A phenylalanine ends the target chain, and its ring lies among leucine and methionine side chains in a hydrophobic patch bordered by acidic residues. The target is 2'-deoxynucleoside 5'-phosphate N-hydrolase 1, and the binder is a nanobody, numbered sequentially along its chain. Every structure here, and every gain, loss or tie, is a computed estimate rather than a measurement.

Target sequence: MKMIYMNIYIAHSTEFDYKKELYDLIRQSGFNLEHKFILPHENSDEKFSSKEFFKNGCDLVIAEISYASTGMGIELGWANMFDIPIVCIYKKGSVLSRSLEEVCGEMIEYDNDIENVINKLLVNF

Starting binder: QVQLQESGGGLVQAGGSLRLSCAASGNLSNILFTGWYRQAPGKEREFVASIFSRGRTEYADSVKGRFTISRDNAKNTVYLQMNSLKPEDTAVYYCAVDRLVNSDYGFFVPYWGQGTQVTVSS

Co-folded model of the target and the binder:
Amino acid sequence: MKMIYMNIYIAHSTEFDYKKELYDLIRQSGFNLEHKFILPHENSDEKFSSKEFFKNGCDLVIAEISYASTGMGIELGWANMFDIPIVCIYKKGSVLSRSLEEVCGEMIEYDNDIENVINKLLVNF
Amino acid sequence: QVQLQESGGGLVQAGGSLRLSCAASGNLSNILFTGWYRQAPGKEREFVASIFSRGRTEYADSVKGRFTISRDNAKNTVYLQMNSLKPEDTAVYYCAVDRLVNSDYGFFVPYWGQGTQVTVSS
């Protein structure tokens, strides 16, 4: 069955090595050719307007919520109000804000294998 | 659980038009997209068109410009307007909804309708 092409926003805190743990993983994956991933801090020369993207272009938000972030929380609030499906992933043992439970359509715990959880999310497209 | 009911199939001459409907009921939360697929005898099921929760649409190259997917949110119904039909469009057309659900086998689960037959005569 042919894969469905999606515009996917990756929401995350800046309090961890997101370029290595998220961006490199996604860009080196087979999924990088099958979907458009929006990595908001990938290009330092451009400001990315997540609110504007959520208005008109975003099909899915995948949020890494293990680390608290005011900016991410605001973005997830916007995505939620626009009725964009939000999948939240977090490391086992993380202390999570109760407010995130109100915006995440699903919350998925993972150990140390973030690639495995992203694969499970996307393999049926 | 989601229930899908397709309708609008039938027999039509080449060049004609049909409008398929897919009415959804049940748990409609966390829908990522609704899609139309088709399967001709002896062939694999293939993607036709999809509409995402925010209204973005996609089409297979073979139907682009001839088919239009649309949605009526008040009726929880997705439509496939099929114009300029060709004999090669003959197939059973299936509606599918992909929903975000945490399961043992994955997190996006397709729910399928029973299908509606479209037959295009030359």

Each step is compared with the baseline, the best design up to that point.

## Step 1: R54G

The binder's R54, in CDR2, hydrogen-bonds to the backbone of target K55 and F82 and lies against F82 and I84. R54G produces much tighter predicted binding and becomes the baseline. Glycine only grazes the target, but binder S53 now meets target P85, and binder R56 meets target G57. Removing the long side chain may let the loop settle better.

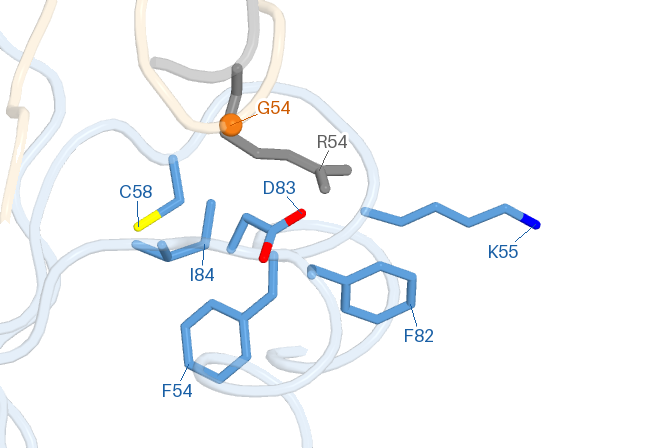
R54G near target K55, F82 and I84, with the old side chain gray, the new one orange and target residues blue. Only one of the repeated predictions is pictured each time, with dashes for its possible hydrogen bonds; some don't hold up in repeat predictions, and the text doesn't count them.

## Step 2: E58Q

The binder's E58, in CDR2, only brushes target Y5. Swapped into the baseline, E58Q leaves predicted binding essentially unaltered and is not kept. The amide hydrogen-bonds to the backbone of target M3 and Y5, perhaps merely trading away similar bonds to water.

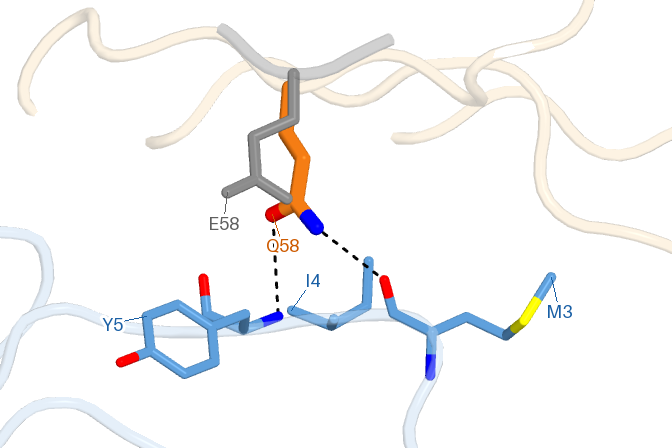
E58Q beside target M3, I4 and Y5.

## Step 3: G54R and Y105F

Binder G54 skims target F82, D83 and I84, while the backbone of Y105, in CDR3, hydrogen-bonds to target N124. Introduced together, G54R and Y105F are a large setback for predicted binding. Arginine recovers its old contacts, but those gained by binder S53 and R56 vanish, and F105 scarcely reaches target N124. Step 1 makes arginine the likely cause, though Y105F may contribute.

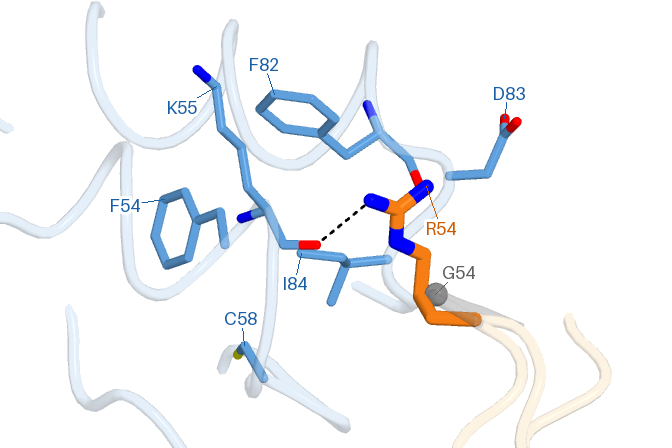
G54R near target K55, F82 and I84.

## Step 4: E58Q and F107Y

E58Q returns alongside a replacement of binder F107, which rests on target I108, K120 and L121. By the model's reckoning, the E58Q and F107Y variant is a stronger binder, and it becomes the baseline. Q58 again bonds to the target backbone, while Y107 touches K120 and L121 only lightly. Since E58Q alone is neutral, the tyrosine or the pairing probably matters, although the contacts do not show how.

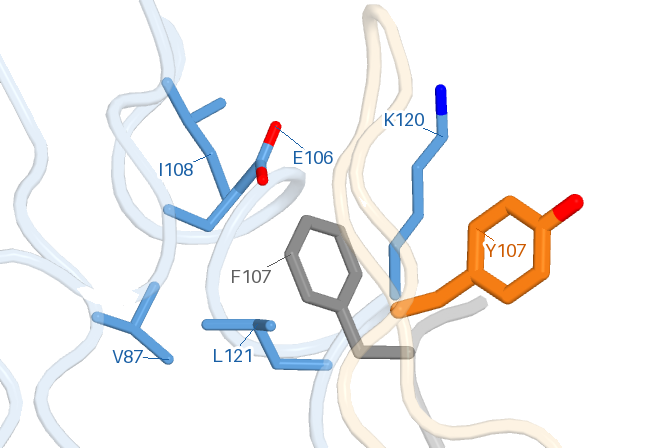
F107Y among target E106, I108, K120 and L121.

## Step 5: Q58W and N102K

Binder Q58 bonds to the backbone of target M3 and Y5, and N102, in CDR3, leans on target E106. The computed outcome of Q58W with N102K is a large loss of binding. No reliable pose emerges. Tryptophan cannot reproduce the amide's bonding and may be too bulky, but the two replacements cannot be separated.

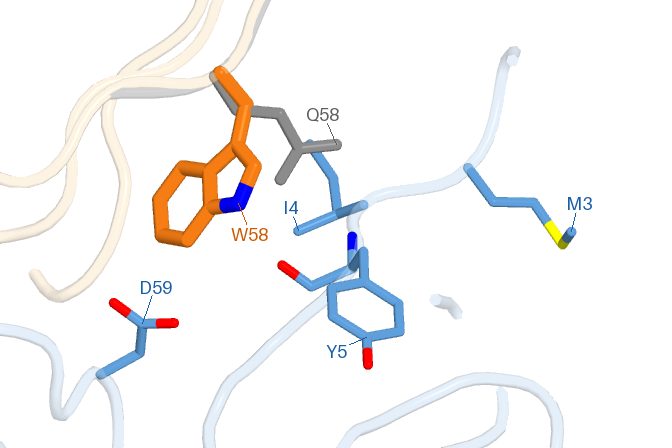
Q58W, laid onto the baseline's pose, near target M3, I4 and Y5.

## Step 6: L32N

The binder's L32, in CDR1, nestles against target M6, L60 and F125. With L32N, the binder is expected to bind far less avidly than the baseline. The model cannot place it with confidence, plausibly because an amide sheds water here without finding polar partners.

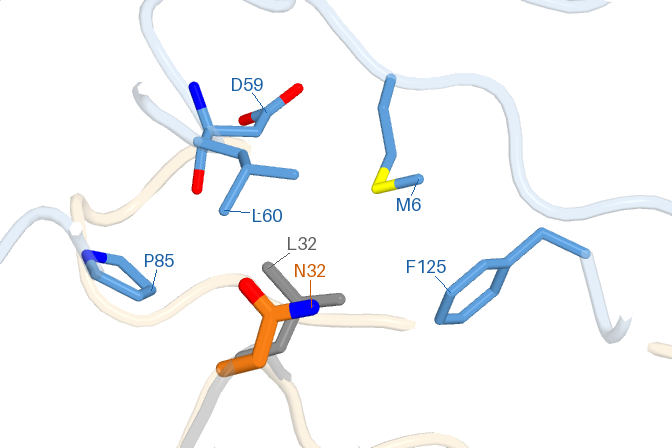
L32N, laid onto the baseline's pose, near target M6, L60 and F125.

## Step 7: L32D

The same leucine, with its three hydrophobic partners, now gives way to aspartate. L32D produces much looser predicted binding. The pose is again uncertain. Burying a charge is costly, especially near target D59, but the result with neutral asparagine suggests that losing the nonpolar side chain is enough.

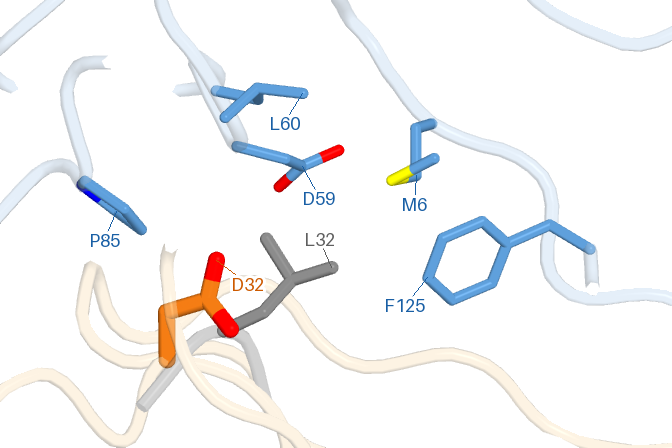
L32D, laid onto the baseline's pose, near target M6, D59, L60 and F125.

## Step 8: S50D

Binder S50, in CDR2, makes glancing contact with target I4. The S50D change severely impairs predicted binding. No dependable arrangement of the complex is found. A carboxylate may be both too large and too hard to desolvate beside the isoleucine.

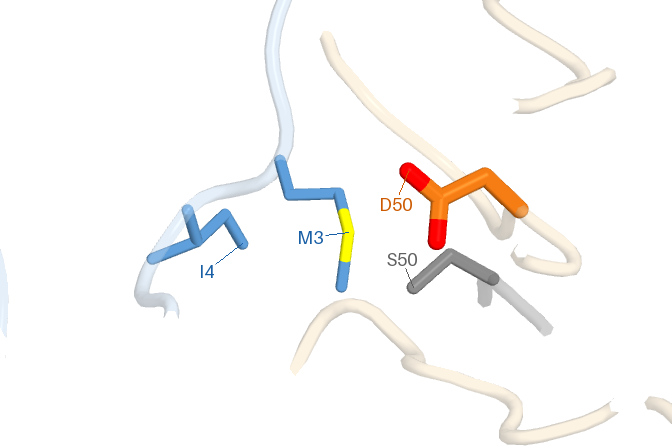
S50D beside target M3 and I4.

## Step 9: R56H and Y105D

Binder R56 forms a salt bridge with target D59, touches G57 and hydrogen-bonds to the backbone of Y5. Binder Y105 just brushes target K120. Together, R56H and Y105D are a major setback for modelled binding, leaving no trustworthy pose. Histidine is shorter than arginine and mostly uncharged, so it probably forfeits the salt bridge, though this step cannot apportion the loss.

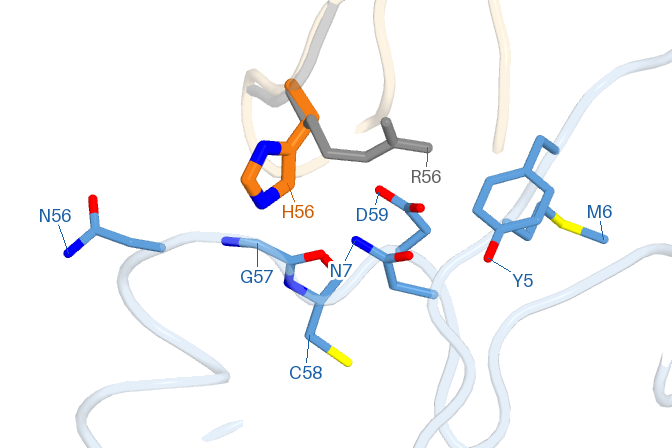
R56H, laid onto the baseline's pose, near target Y5, G57 and D59.

## Step 10: F108W

The binder's F108, in CDR3, sits against target L60, L121 and F125. By the model's reckoning, the F108W variant is a far weaker binder than the baseline. Its placement is unresolved. Both side chains are aromatic, so the larger indole probably overfills the space.

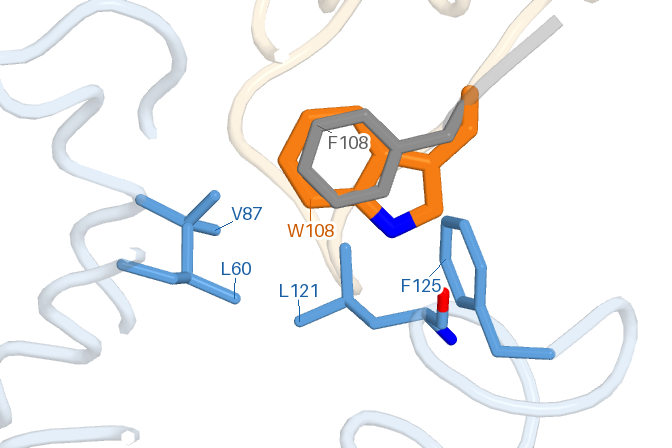
F108W, laid onto the baseline's pose, among target L60, V87, L121 and F125.

## Step 11: D98V and N102R

In CDR3, binder D98 hardly touches target F125, and N102 rests on target E106. The predicted outcome of D98V with N102R is a gain in binding, and both enter the baseline. V98 packs against target M1 and F125. R102 forms a salt bridge and a backbone hydrogen bond with E106, and also bonds to the backbone of M107. Each new side chain suits its surroundings, one nonpolar and one acidic, so either may be responsible.

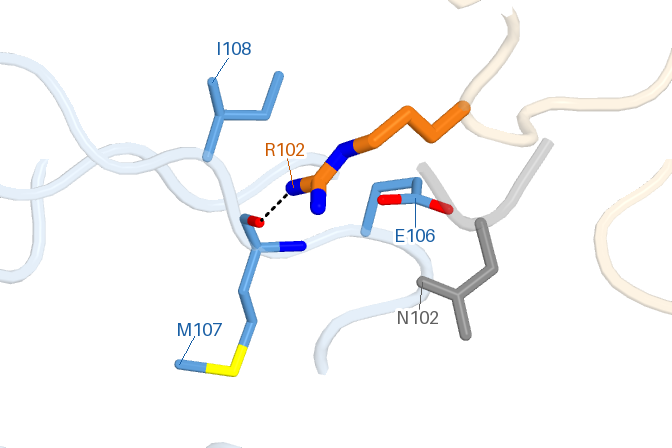
N102R beside target E106, M107 and I108.

## Step 12: Y105D

Binder Y105 now has no lasting contact with the target. With Y105D, the binder should bind about as avidly as the baseline, which stands. The backbone of D105 hydrogen-bonds to target N124, an interaction that needs no particular side chain. This tolerance points to R56H as the problem in step 9, although the baseline has since changed.

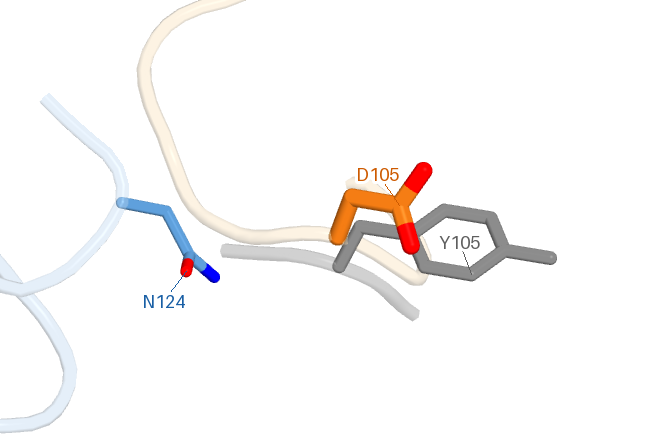
Y105D near target N124.

## Step 13: V109T

Binder V109, in CDR3, also lacks steady contact with the target. V109T produces tighter predicted binding and is carried forward. Threonine makes no steady contact either. Elsewhere, binder S53 bonds to the backbone of target D83, binder F108 regains target L60, and binder L32 trades L60 for P85, while R102 loses its backbone bond to target E106. The effect appears indirect, perhaps through loop shape.

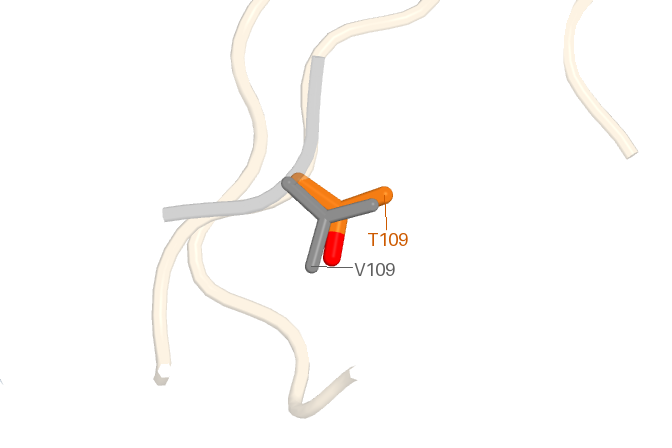
V109T, with no target residue close enough to be drawn.

## Step 14: S53G

Binder S53, in CDR2, hydrogen-bonds to the backbone of target D83. Swapped into the baseline, S53G makes no real difference to predicted binding and is set aside. Glycine only skims target F82 and D83, so the serine's bond seems dispensable.

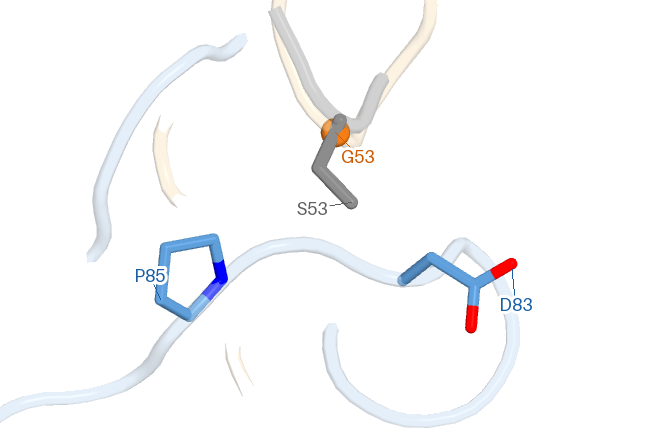
S53G near target D83 and P85.

## Step 15: Q58I

Binder Q58 lies against target Y5 and bonds to the backbone of M3 and Y5. Introduced into this binder, Q58I is a setback for predicted binding. Isoleucine packs against target I4 but loses those hydrogen bonds. Given the tie between glutamate and glutamine in step 2, this exposed backbone may simply prefer a flexible polar neighbor to a branched hydrophobic one.

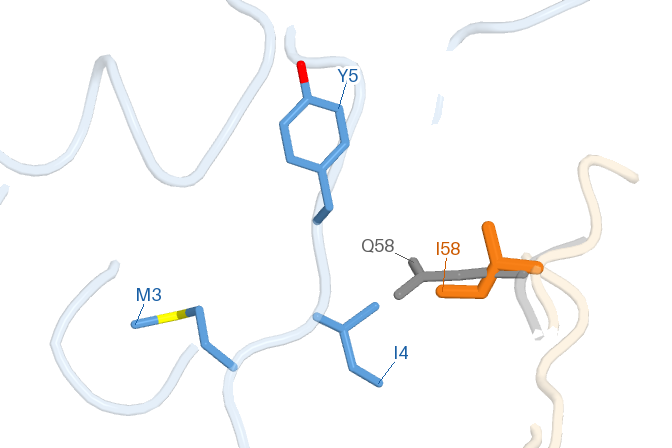
Q58I beside target M3, I4 and Y5.

## Step 16: F33Y and S53R

Binder F33, in CDR1, covers target M1 and I4, and S53 bonds to the backbone of target D83. The F33Y and S53R variant is computed to be a weaker binder than the baseline. Y33 touches target I4 and F125, and R53 meets P85 and forms a salt bridge with D83. However, binder positions 33, 98 and 110 all lose target M1. That may outweigh the new charge pair, though neither replacement is tested alone.

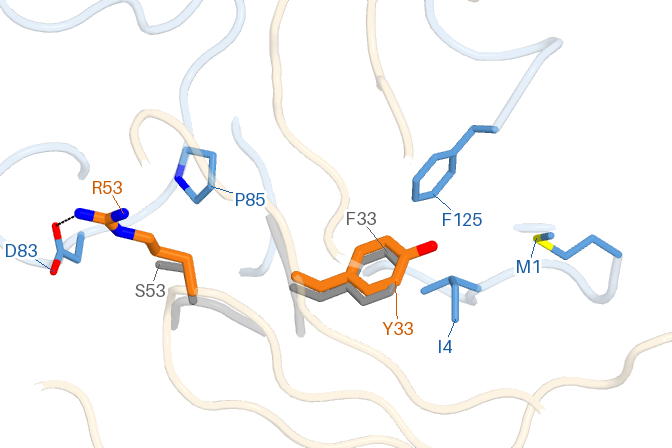
S53R and F33Y with target M1, I4, D83, P85 and F125.

## Step 17: I31M

Binder I31, in CDR1, grazes target P85. The predicted outcome of I31M is no real change in binding, and isoleucine stays. Methionine brushes target D83 and P85, and binder S53 loses its hydrogen bond. The position is probably too peripheral for this exchange to matter.

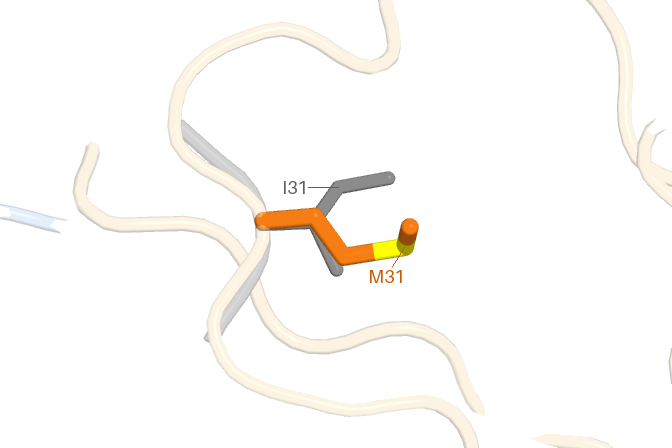
I31M, with no target residue close enough to be drawn.

## The resulting design

The best design is that of step 13, carrying R54G, E58Q, D98V, N102R, F107Y and V109T. It is predicted to bind far better than the starting nanobody, with a confidently modelled interface.

Final binder: QVQLQESGGGLVQAGGSLRLSCAASGNLSNILFTGWYRQAPGKEREFVASIFSGGRTQYADSVKGRFTISRDNAKNTVYLQMNSLKPEDTAVYYCAVVRLVRSDYGYFTPYWGQGTQVTVSS

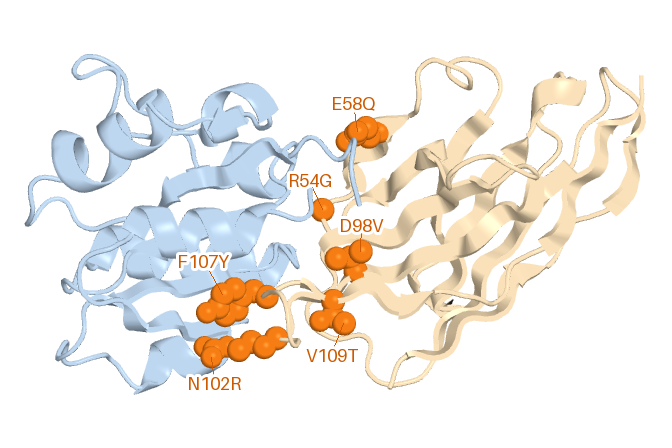
The final complex, with the target pale blue, the binder pale orange and side chains that differ from the start as orange spheres.

## What this target wants

The predictions favor a closely fitted hydrophobic center, with binder L32 and F108 against target F125 and its neighbors M6 and L60. Binder F33, F47, F52 and V98 extend this nonpolar surface over the target's N-terminal residues, while L100 covers V87 and Y107 covers I108, K120 and L121.

At the rim, they favor binder arginines at 56 and 102, facing target D59 and E106, and a polar side chain such as glutamine at 58. The support for both arginines, V98 and Y107 comes from paired replacements. Glycine is preferred to arginine at binder position 54, and threonine to valine at 109, while 31, 53 and 105 each tolerate an alternative.

The predictions argue against polar or charged residues at binder position 32, aspartate at 50, isoleucine at 58 and tryptophan at 108. An added hydrogen bond or salt bridge does not by itself ensure better predicted binding.